The starting design was a 93-residue minibinder with helical and strand segments, and it had no reliably predicted position on its target, a macro domain-containing protein from Platyhelminthes. All structures and outcomes here were computed, with each verdict resting on a modelled interface and none on a laboratory measurement.

Target sequence: MVSDLGSRISLWRGDITHLQIDAIANAANSQLRGGGGVDGAIHKAAGSQLLAACQKLGGCPTGDAKLTPGFNLPSKYVIHCVGPVGRNDAALESTYRKALELCSEHNIQSVAFPCISTGVYGFPNEAAAKVALHTVLSYLKSHQEVGFLVVYI

Starting binder sequence: MRVPFSKDSVDEDGFIPLTEEDKRIIEEVVAEHVRSQGKRVRFAVATGAWYDPEKDIAYYDAAVVTEDGEEHDLELSADVRKADGDEVELTVN

This is the structural model for those sequences.
Amino acid sequence: MVSDLGSRISLWRGDITHLQIDAIANAANSQLRGGGGVDGAIHKAAGSQLLAACQKLGGCPTGDAKLTPGFNLPSKYVIHCVGPVGRNDAALESTYRKALELCSEHNIQSVAFPCISTGVYGFPNEAAAKVALHTVLSYLKSHQEVGFLVVYI
Amino acid sequence: MRVPFSKDSVDEDGFIPLTEEDKRIIEEVVAEHVRSQGKRVRFAVATGAWYDPEKDIAYYDAAVVTEDGEEHDLELSADVRKADGDEVELTVN
């Protein structure tokens, strides 16, 4: 079987909370308590049930990811991704890999990622994008069940 | 150390908006906490804040990166019932 990896990854700019997609990823803190930036926008769009569900998860270690329903979002799920603070390529790779593993486990066919660990978390933008792309490409090469990812900058 | 706090500024979901000055105060508190453990701090970042109306406690989330690359994820709390005027006292949990 020939896989077209280029057609399974898209770059996109826009409001991630408006995407009609199986899952969106959240740039979450390790307490899963919400915050500013895309995390705040996701919580506001999803409604208060999202924070309640996150509280029941009991946190998420750096380099890991956890799943909730999307509640009032157009997406079916939110994948809460806790990337490193500062530059740590291995931890960021682990975050993306764990998020993609959740997609496989829950039969999620499409997922959109915001920039994770950039901004106030201090991971340089270009370096973070390279880690994200490398991790996603490596995962898709060995896993045919994840159909299509949207990454925006 | 203390940060300003007002229940009127808490949004409908319980989130506390943080000014840049509030973030700096939170970041200095957690940085000093980690320094007191004998570690050299590279930088700190405030990552969120949320008010629990049932307990009347404000929670603040932050992380510290040490010079040797460790990440310390920290929670602070402030008992709003013990406010001194418009300010609350931060405690690292």

Trial 1 combined the binder mutations p.Gly48Asn, p.Asp61Lys and p.Leu74His, and predicted affinity fell. They added a side chain to strand 2, reversed a charge on strand 3 and made strand 4 more polar. Neither design could be placed with confidence, so contacts could not explain the decline. The start remained the baseline, the best design so far.

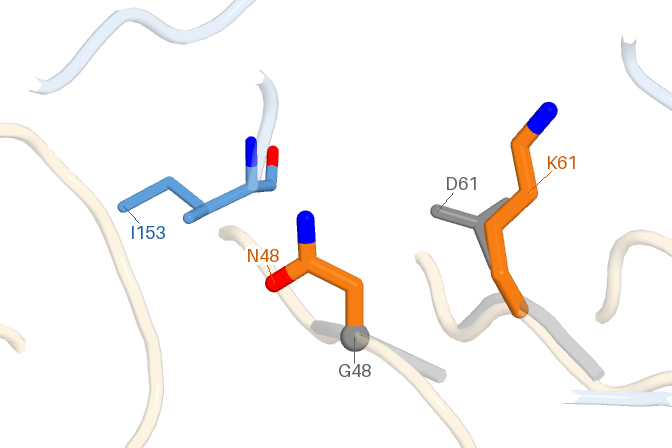
Mutations p.Asp61Lys and p.Gly48Asn with target Ile153, the old binder overlaid on the new pose; old side chains are gray, new ones orange and target residues blue. Each close-up shows one of several predicted models, with close polar atoms joined by dashes; some don't hold up in repeat predictions, and the text doesn't count them.

In trial 2, p.Glu71Gln underperformed the baseline in silico. The mutation removed a negative charge from strand 4 while preserving the side chain's length. The binder's placement stayed uncertain, leaving no particular interaction to blame.

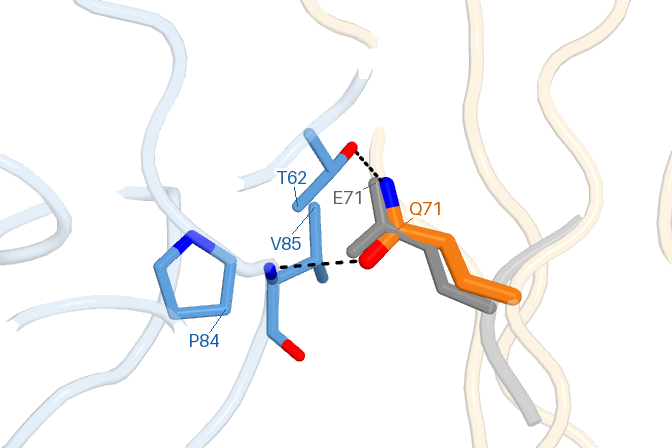
Mutation p.Glu71Gln with target Thr62, Pro84 and Val85.

Trial 3 brought together p.Asp61Leu, p.Asp73Asn and p.Leu74His, a set predicted to destabilize the complex. Strands 3 and 4 each lost a carboxylate, and an imidazole replaced the leucine at position 74. Again there was no dependable interface to interpret.

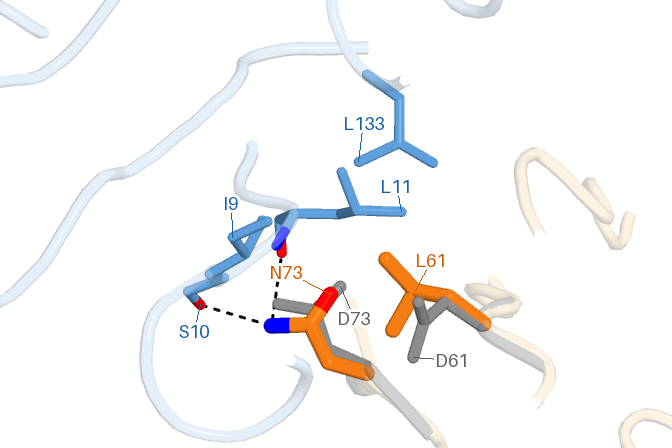
Mutations p.Asp73Asn and p.Asp61Leu with target Ile9, Ser10, Leu11 and Leu133, the old binder overlaid on the new pose.

With p.Tyr59Ser in trial 4, predicted affinity fell. Trading an aromatic ring on strand 3 for a small polar side chain may have removed useful packing surface, although neither model was certain enough to show this.

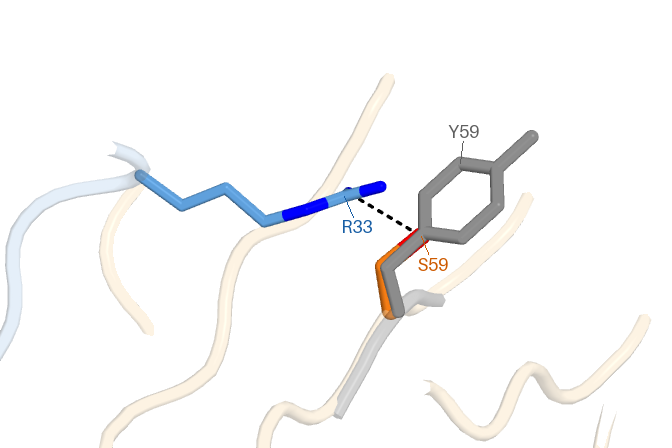
Mutation p.Tyr59Ser with target Arg33.

Trial 5, carrying p.Asp61Thr, p.Leu74Phe and p.Glu75Arg, underperformed in silico. The sheet became more positive and gained an aromatic ring, but how it met the target remained unresolved. The starting design was still the baseline.

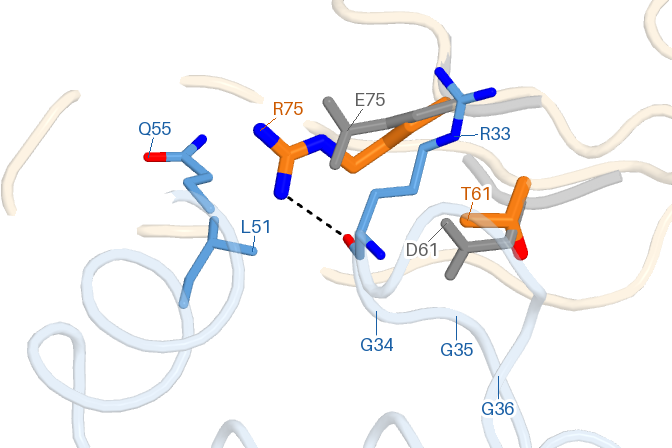
Mutations p.Asp61Thr and p.Glu75Arg with target Arg33, Gly34, Gly35, Gly36, Leu51 and Gln55, the old binder overlaid on the new pose.

In trial 6, p.Glu12Leu made predicted affinity rise. The binder now took up a well-defined position, yet its Leu12, in a loop, made no consistent contact with the target. The benefit may have been indirect, perhaps through the loop's charge or shape, but the contacts did not account for it. This variant became the baseline.

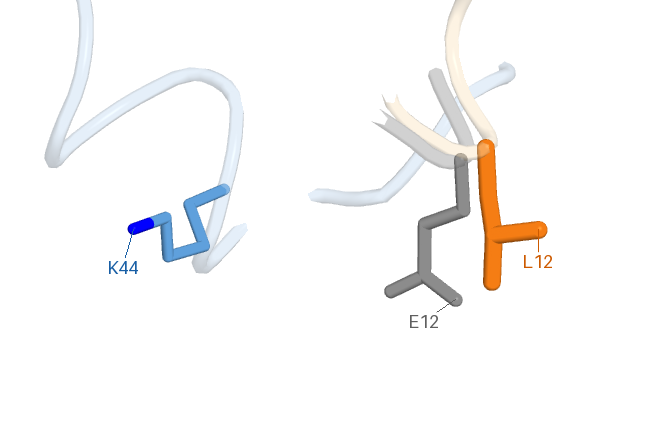
Mutation p.Glu12Leu with target Lys44.

Trial 7 paired p.Asp13Leu with p.Glu71Gln and outperformed that baseline in silico. In the binder's loop, Asp13 had rested against target Ser48, whereas Leu13 reached target His43 as well. A nonpolar side chain may suit this helical patch because it can be covered without the cost of stripping water from a charge. On strand 4, Gln71 kept the glutamate's hydrogen bonds to target Thr62 and the backbone of target Val85, and still lay against Val85, though it packed less against Thr62.

Both mutations were carried forward. Since p.Glu71Gln alone had been unfavorable in trial 2, it was tempting to credit the leucine, but the backgrounds differed and the two effects were not separated.

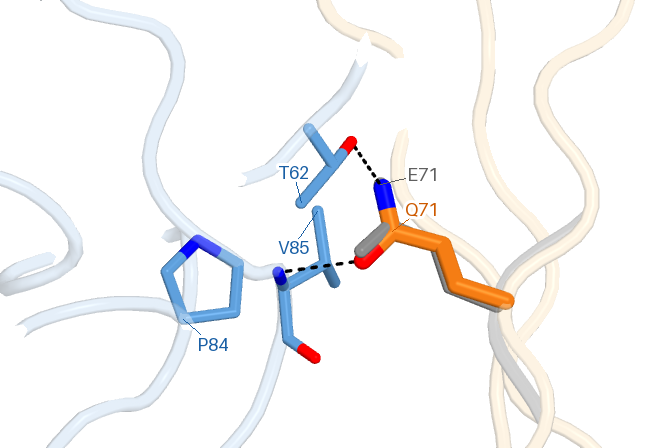
Mutation p.Glu71Gln with target Thr62, Pro84 and Val85.

Trial 8 introduced p.Trp50Tyr, p.Tyr59Gln and p.Glu75Gly, and predicted affinity fell sharply. All three original side chains had met target Arg33. Binder Tyr50 retained the tryptophan's contacts with target Arg33 and Leu51, and binder Gln59 stayed against Arg33 and added a hydrogen bond. Binder Gly75, however, lost the salt bridge to that arginine and only grazed target Gln31. Aromatic rings and carboxylates both suit a flat, positive guanidinium group, so thinning this cluster plausibly cost more than the hydrogen bond returned. A new contact between binder Leu13 and target Lys44 did not rescue the design.

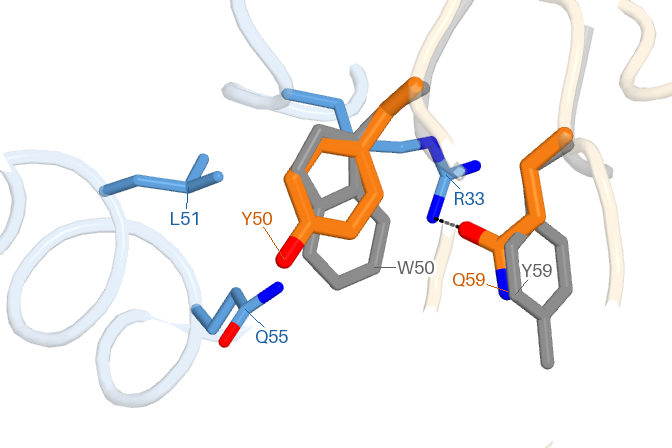
Mutations p.Trp50Tyr and p.Tyr59Gln with target Arg33, Leu51 and Gln55.

The mutations of trial 9, p.Phe15Trp, p.Phe43Tyr and p.Gln71His, were predicted to destabilize the complex greatly. In the baseline, the binder's loop residue Phe15 had lain against target Gly34, His43 and Leu51. Its Phe43, on strand 2, had covered target Val85 and Gly86, and its Gln71 had supplied hydrogen bonds nearby. The variant could no longer be placed reliably. The larger rings may have fitted poorly, or histidine may have missed the glutamine's partners.

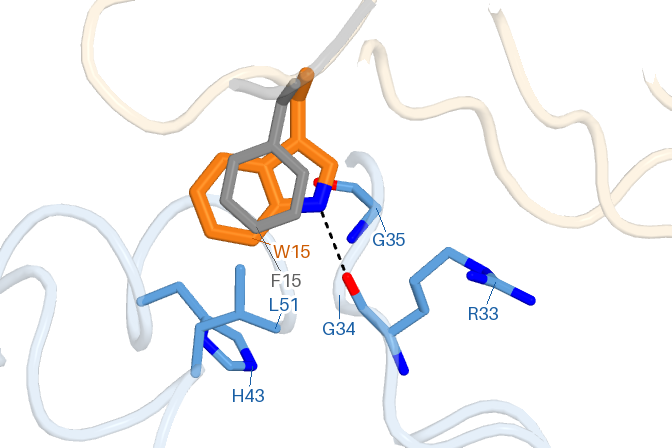
Mutation p.Phe15Trp with target Arg33, Gly34, Gly35, His43 and Leu51.

Trial 10 combined p.Leu12Glu, p.Phe43Arg and p.Asp73Asn, which together were predicted to stabilize the complex. Binder Arg43 touched target Val85 but no longer Gly86. On strand 4, Asn73 kept the aspartate's hydrogen bond to target Thr62 and its packing against target Ser30, while losing the hydrogen bond to Ser30. Binder Ala63 also eased away from target Val85.

These losses did not explain the gain, and no single mutation could be credited. Position 12 still had no regular partner, and the return of glutamate showed that leucine was not needed there for a defined pose in this background. All three mutations entered the baseline.

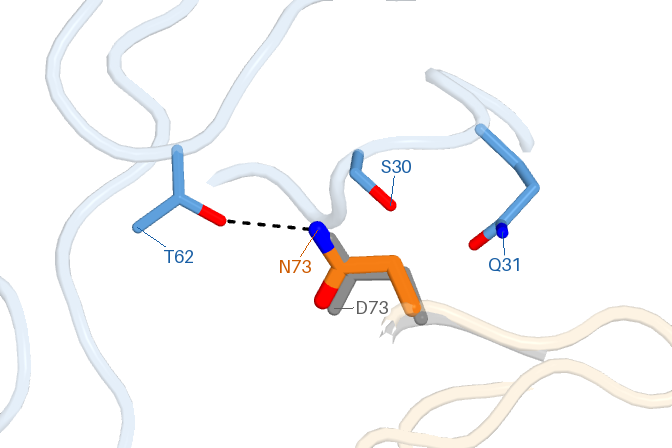
Mutation p.Asp73Asn with target Ser30, Gln31 and Thr62.

Trial 11 made p.Trp50Tyr alone, and the variant underperformed in silico. Either ring on strand 2 contacted target Arg33 and Leu51, so the partners were unchanged. The broader indole of tryptophan probably covered them more fully, a reminder that the same neighbors need not mean equally good packing.

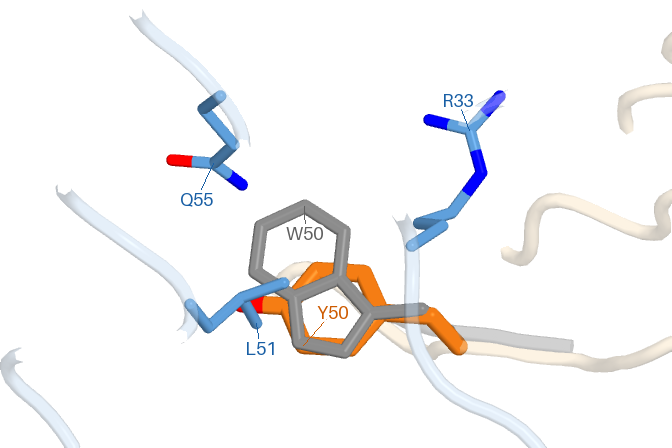
Mutation p.Trp50Tyr with target Arg33, Leu51 and Gln55.

With p.Val45Lys in trial 12, predicted affinity fell steeply. Binder Val45, on strand 2, had only brushed target Val85 and Val120, yet its replacement left the binding mode uncertain. A long, charged side chain may be hard to accommodate beside these nonpolar residues, and lysine also favors strands less than valine does.

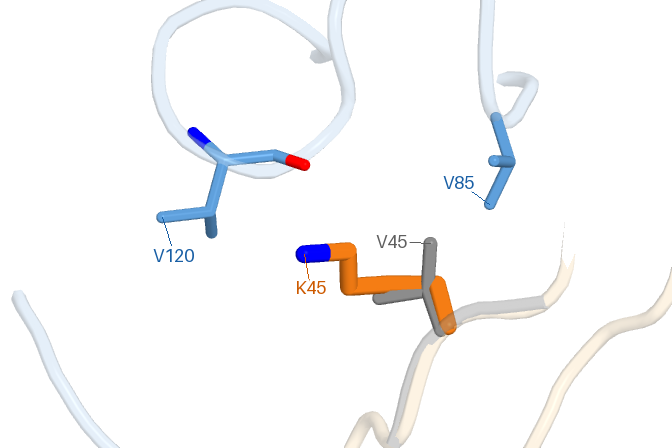
Mutation p.Val45Lys with target Val85 and Val120.

Trial 13, comprising p.Arg2Val, p.Val45Arg and p.His72Phe, underperformed by a wide margin in silico. The defined pose was lost again. Binder Arg2 on strand 1 and His72 on strand 4 had made no persistent target contacts, while position 45 once more received a long cation beside the target's valines. The parallel with trial 12 cast suspicion on that change without clearing the other two.

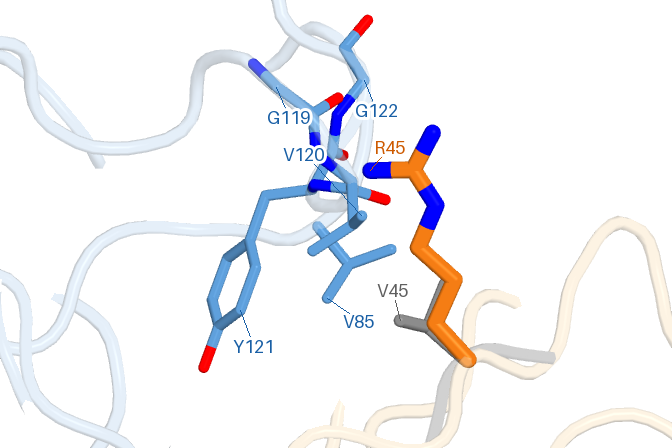
Mutation p.Val45Arg with target Val85, Gly119, Val120, Tyr121 and Gly122, the variant overlaid on the earlier design's pose.

In trial 14, p.Trp50Tyr and p.Asn73Asp were together predicted to destabilize the complex. Binder Tyr50 still met target Arg33 and Leu51, and binder Asp73 regained the hydrogen bond to target Ser30 while keeping the one to Thr62. The outcome resembled that of the tyrosine alone, suggesting that the restored bond could not make up for the smaller ring.

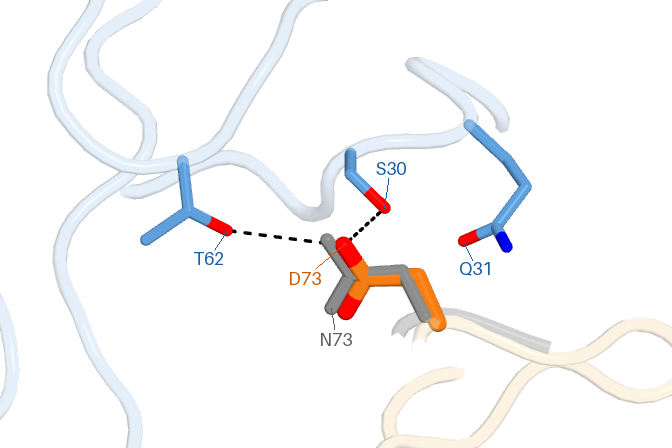
Mutation p.Asn73Asp with target Ser30, Gln31 and Thr62.

Trial 15 applied p.Phe15Leu, p.Tyr59Arg and p.Leu74Ala, with a large fall in predicted affinity. Binder Phe15 had sat against target Gly34 and His43, binder Tyr59 against target Arg33, and binder Leu74 lightly against target Gln31. No trustworthy placement remained afterward. Losing two aromatic faces and setting an arginine beside the target's own were both plausible causes.

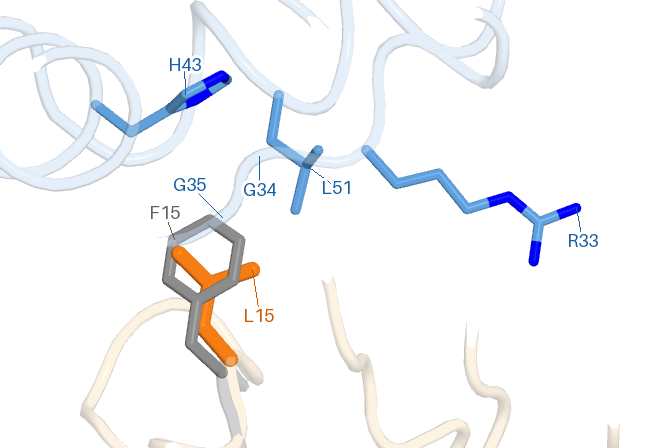
Mutation p.Phe15Leu with target Arg33, Gly34, Gly35, His43 and Leu51.

Trial 16 joined p.Phe15Glu, p.Thr47Ile and p.Ala63Thr, and it underperformed heavily in silico. Binder Glu15 touched target Gly35 in place of Gly34 and His43. On strand 2, Ile47 kept the threonine's contact with target Tyr121, and on strand 3, Thr63 met target Val85 more fully than alanine had.

Unmutated binder residues shifted too. Leu13 exchanged target Ser48 for Lys44, Trp50 lost target Leu51, and Gln71 gained target Pro84 but lost its hydrogen bond to Thr62. Together the mutations appeared to have disturbed how the binder was seated.

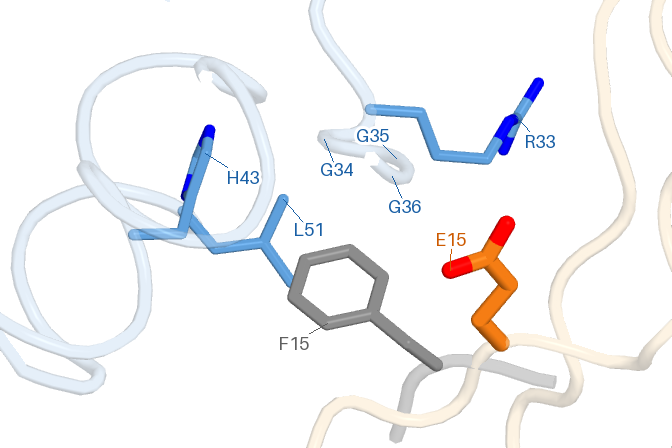
Mutation p.Phe15Glu with target Arg33, Gly34, Gly35, Gly36, His43 and Leu51.

In trial 17, p.Val29Ala, p.Thr47Pro and p.Ala83Ser were predicted to destabilize the complex severely. Binder positions 29, in the helix, and 83, in a loop, had no lasting target contact before or after. Binder Pro47 kept target Tyr121 and added Asn29, and binder Val45 also reached Tyr121, but binder Asp61 lost its packing against target Arg33. Proline lacks a backbone amide hydrogen and may have distorted strand 2, while the smaller helix residue could have loosened the fold.

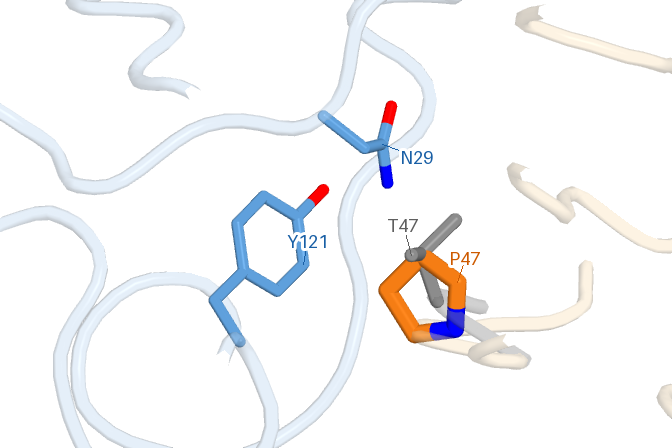
Mutation p.Thr47Pro with target Asn29 and Tyr121.

The best design overall was that of trial 10, which far outperformed the start in silico and had a confidently modelled interface. It differed from the start by p.Asp13Leu, p.Phe43Arg, p.Glu71Gln and p.Asp73Asn.

Final binder sequence: MRVPFSKDSVDELGFIPLTEEDKRIIEEVVAEHVRSQGKRVRRAVATGAWYDPEKDIAYYDAAVVTEDGEQHNLELSADVRKADGDEVELTVN

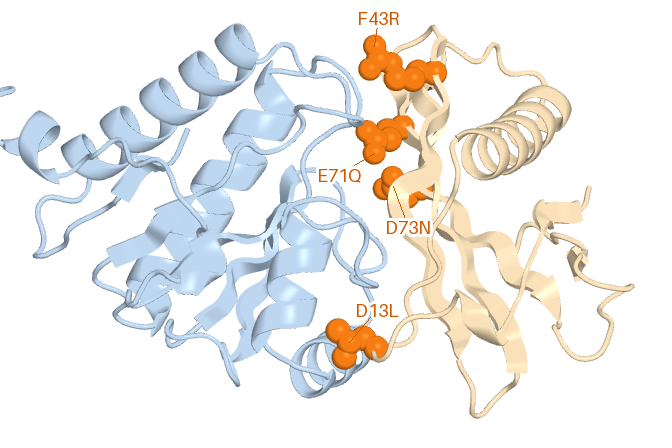
The whole final complex, with the target pale blue, the binder pale orange and the side chains that differ from the start as orange spheres.

The predictions favored a binder that surrounded target Arg33 with aromatic and acidic side chains: Trp50 and Tyr59 for packing, Asp61 and Glu75 for salt bridges. Nonpolar binder loop residues covered the neighboring patch, Leu13 at target His43 and Ser48, and Phe15 at target Gly34 and His43. The binder's amides Gln71 and Asn73 hydrogen-bonded to target Thr62, with Gln71 also reaching the Val85 backbone. Binder Arg43 and Val65 lay against target Val85, and binder Thr47 against target Tyr121. Support for the residues at binder positions 13, 15, 43, 71 and 73 came only from combined mutations.

The clearest things to avoid were tyrosine in place of the binder's Trp50 and a long positive side chain in place of its Val45. More tentatively, the predictions disfavored replacing its Phe15, putting proline into strand 2, or stripping away the rings and negative charge that faced target Arg33.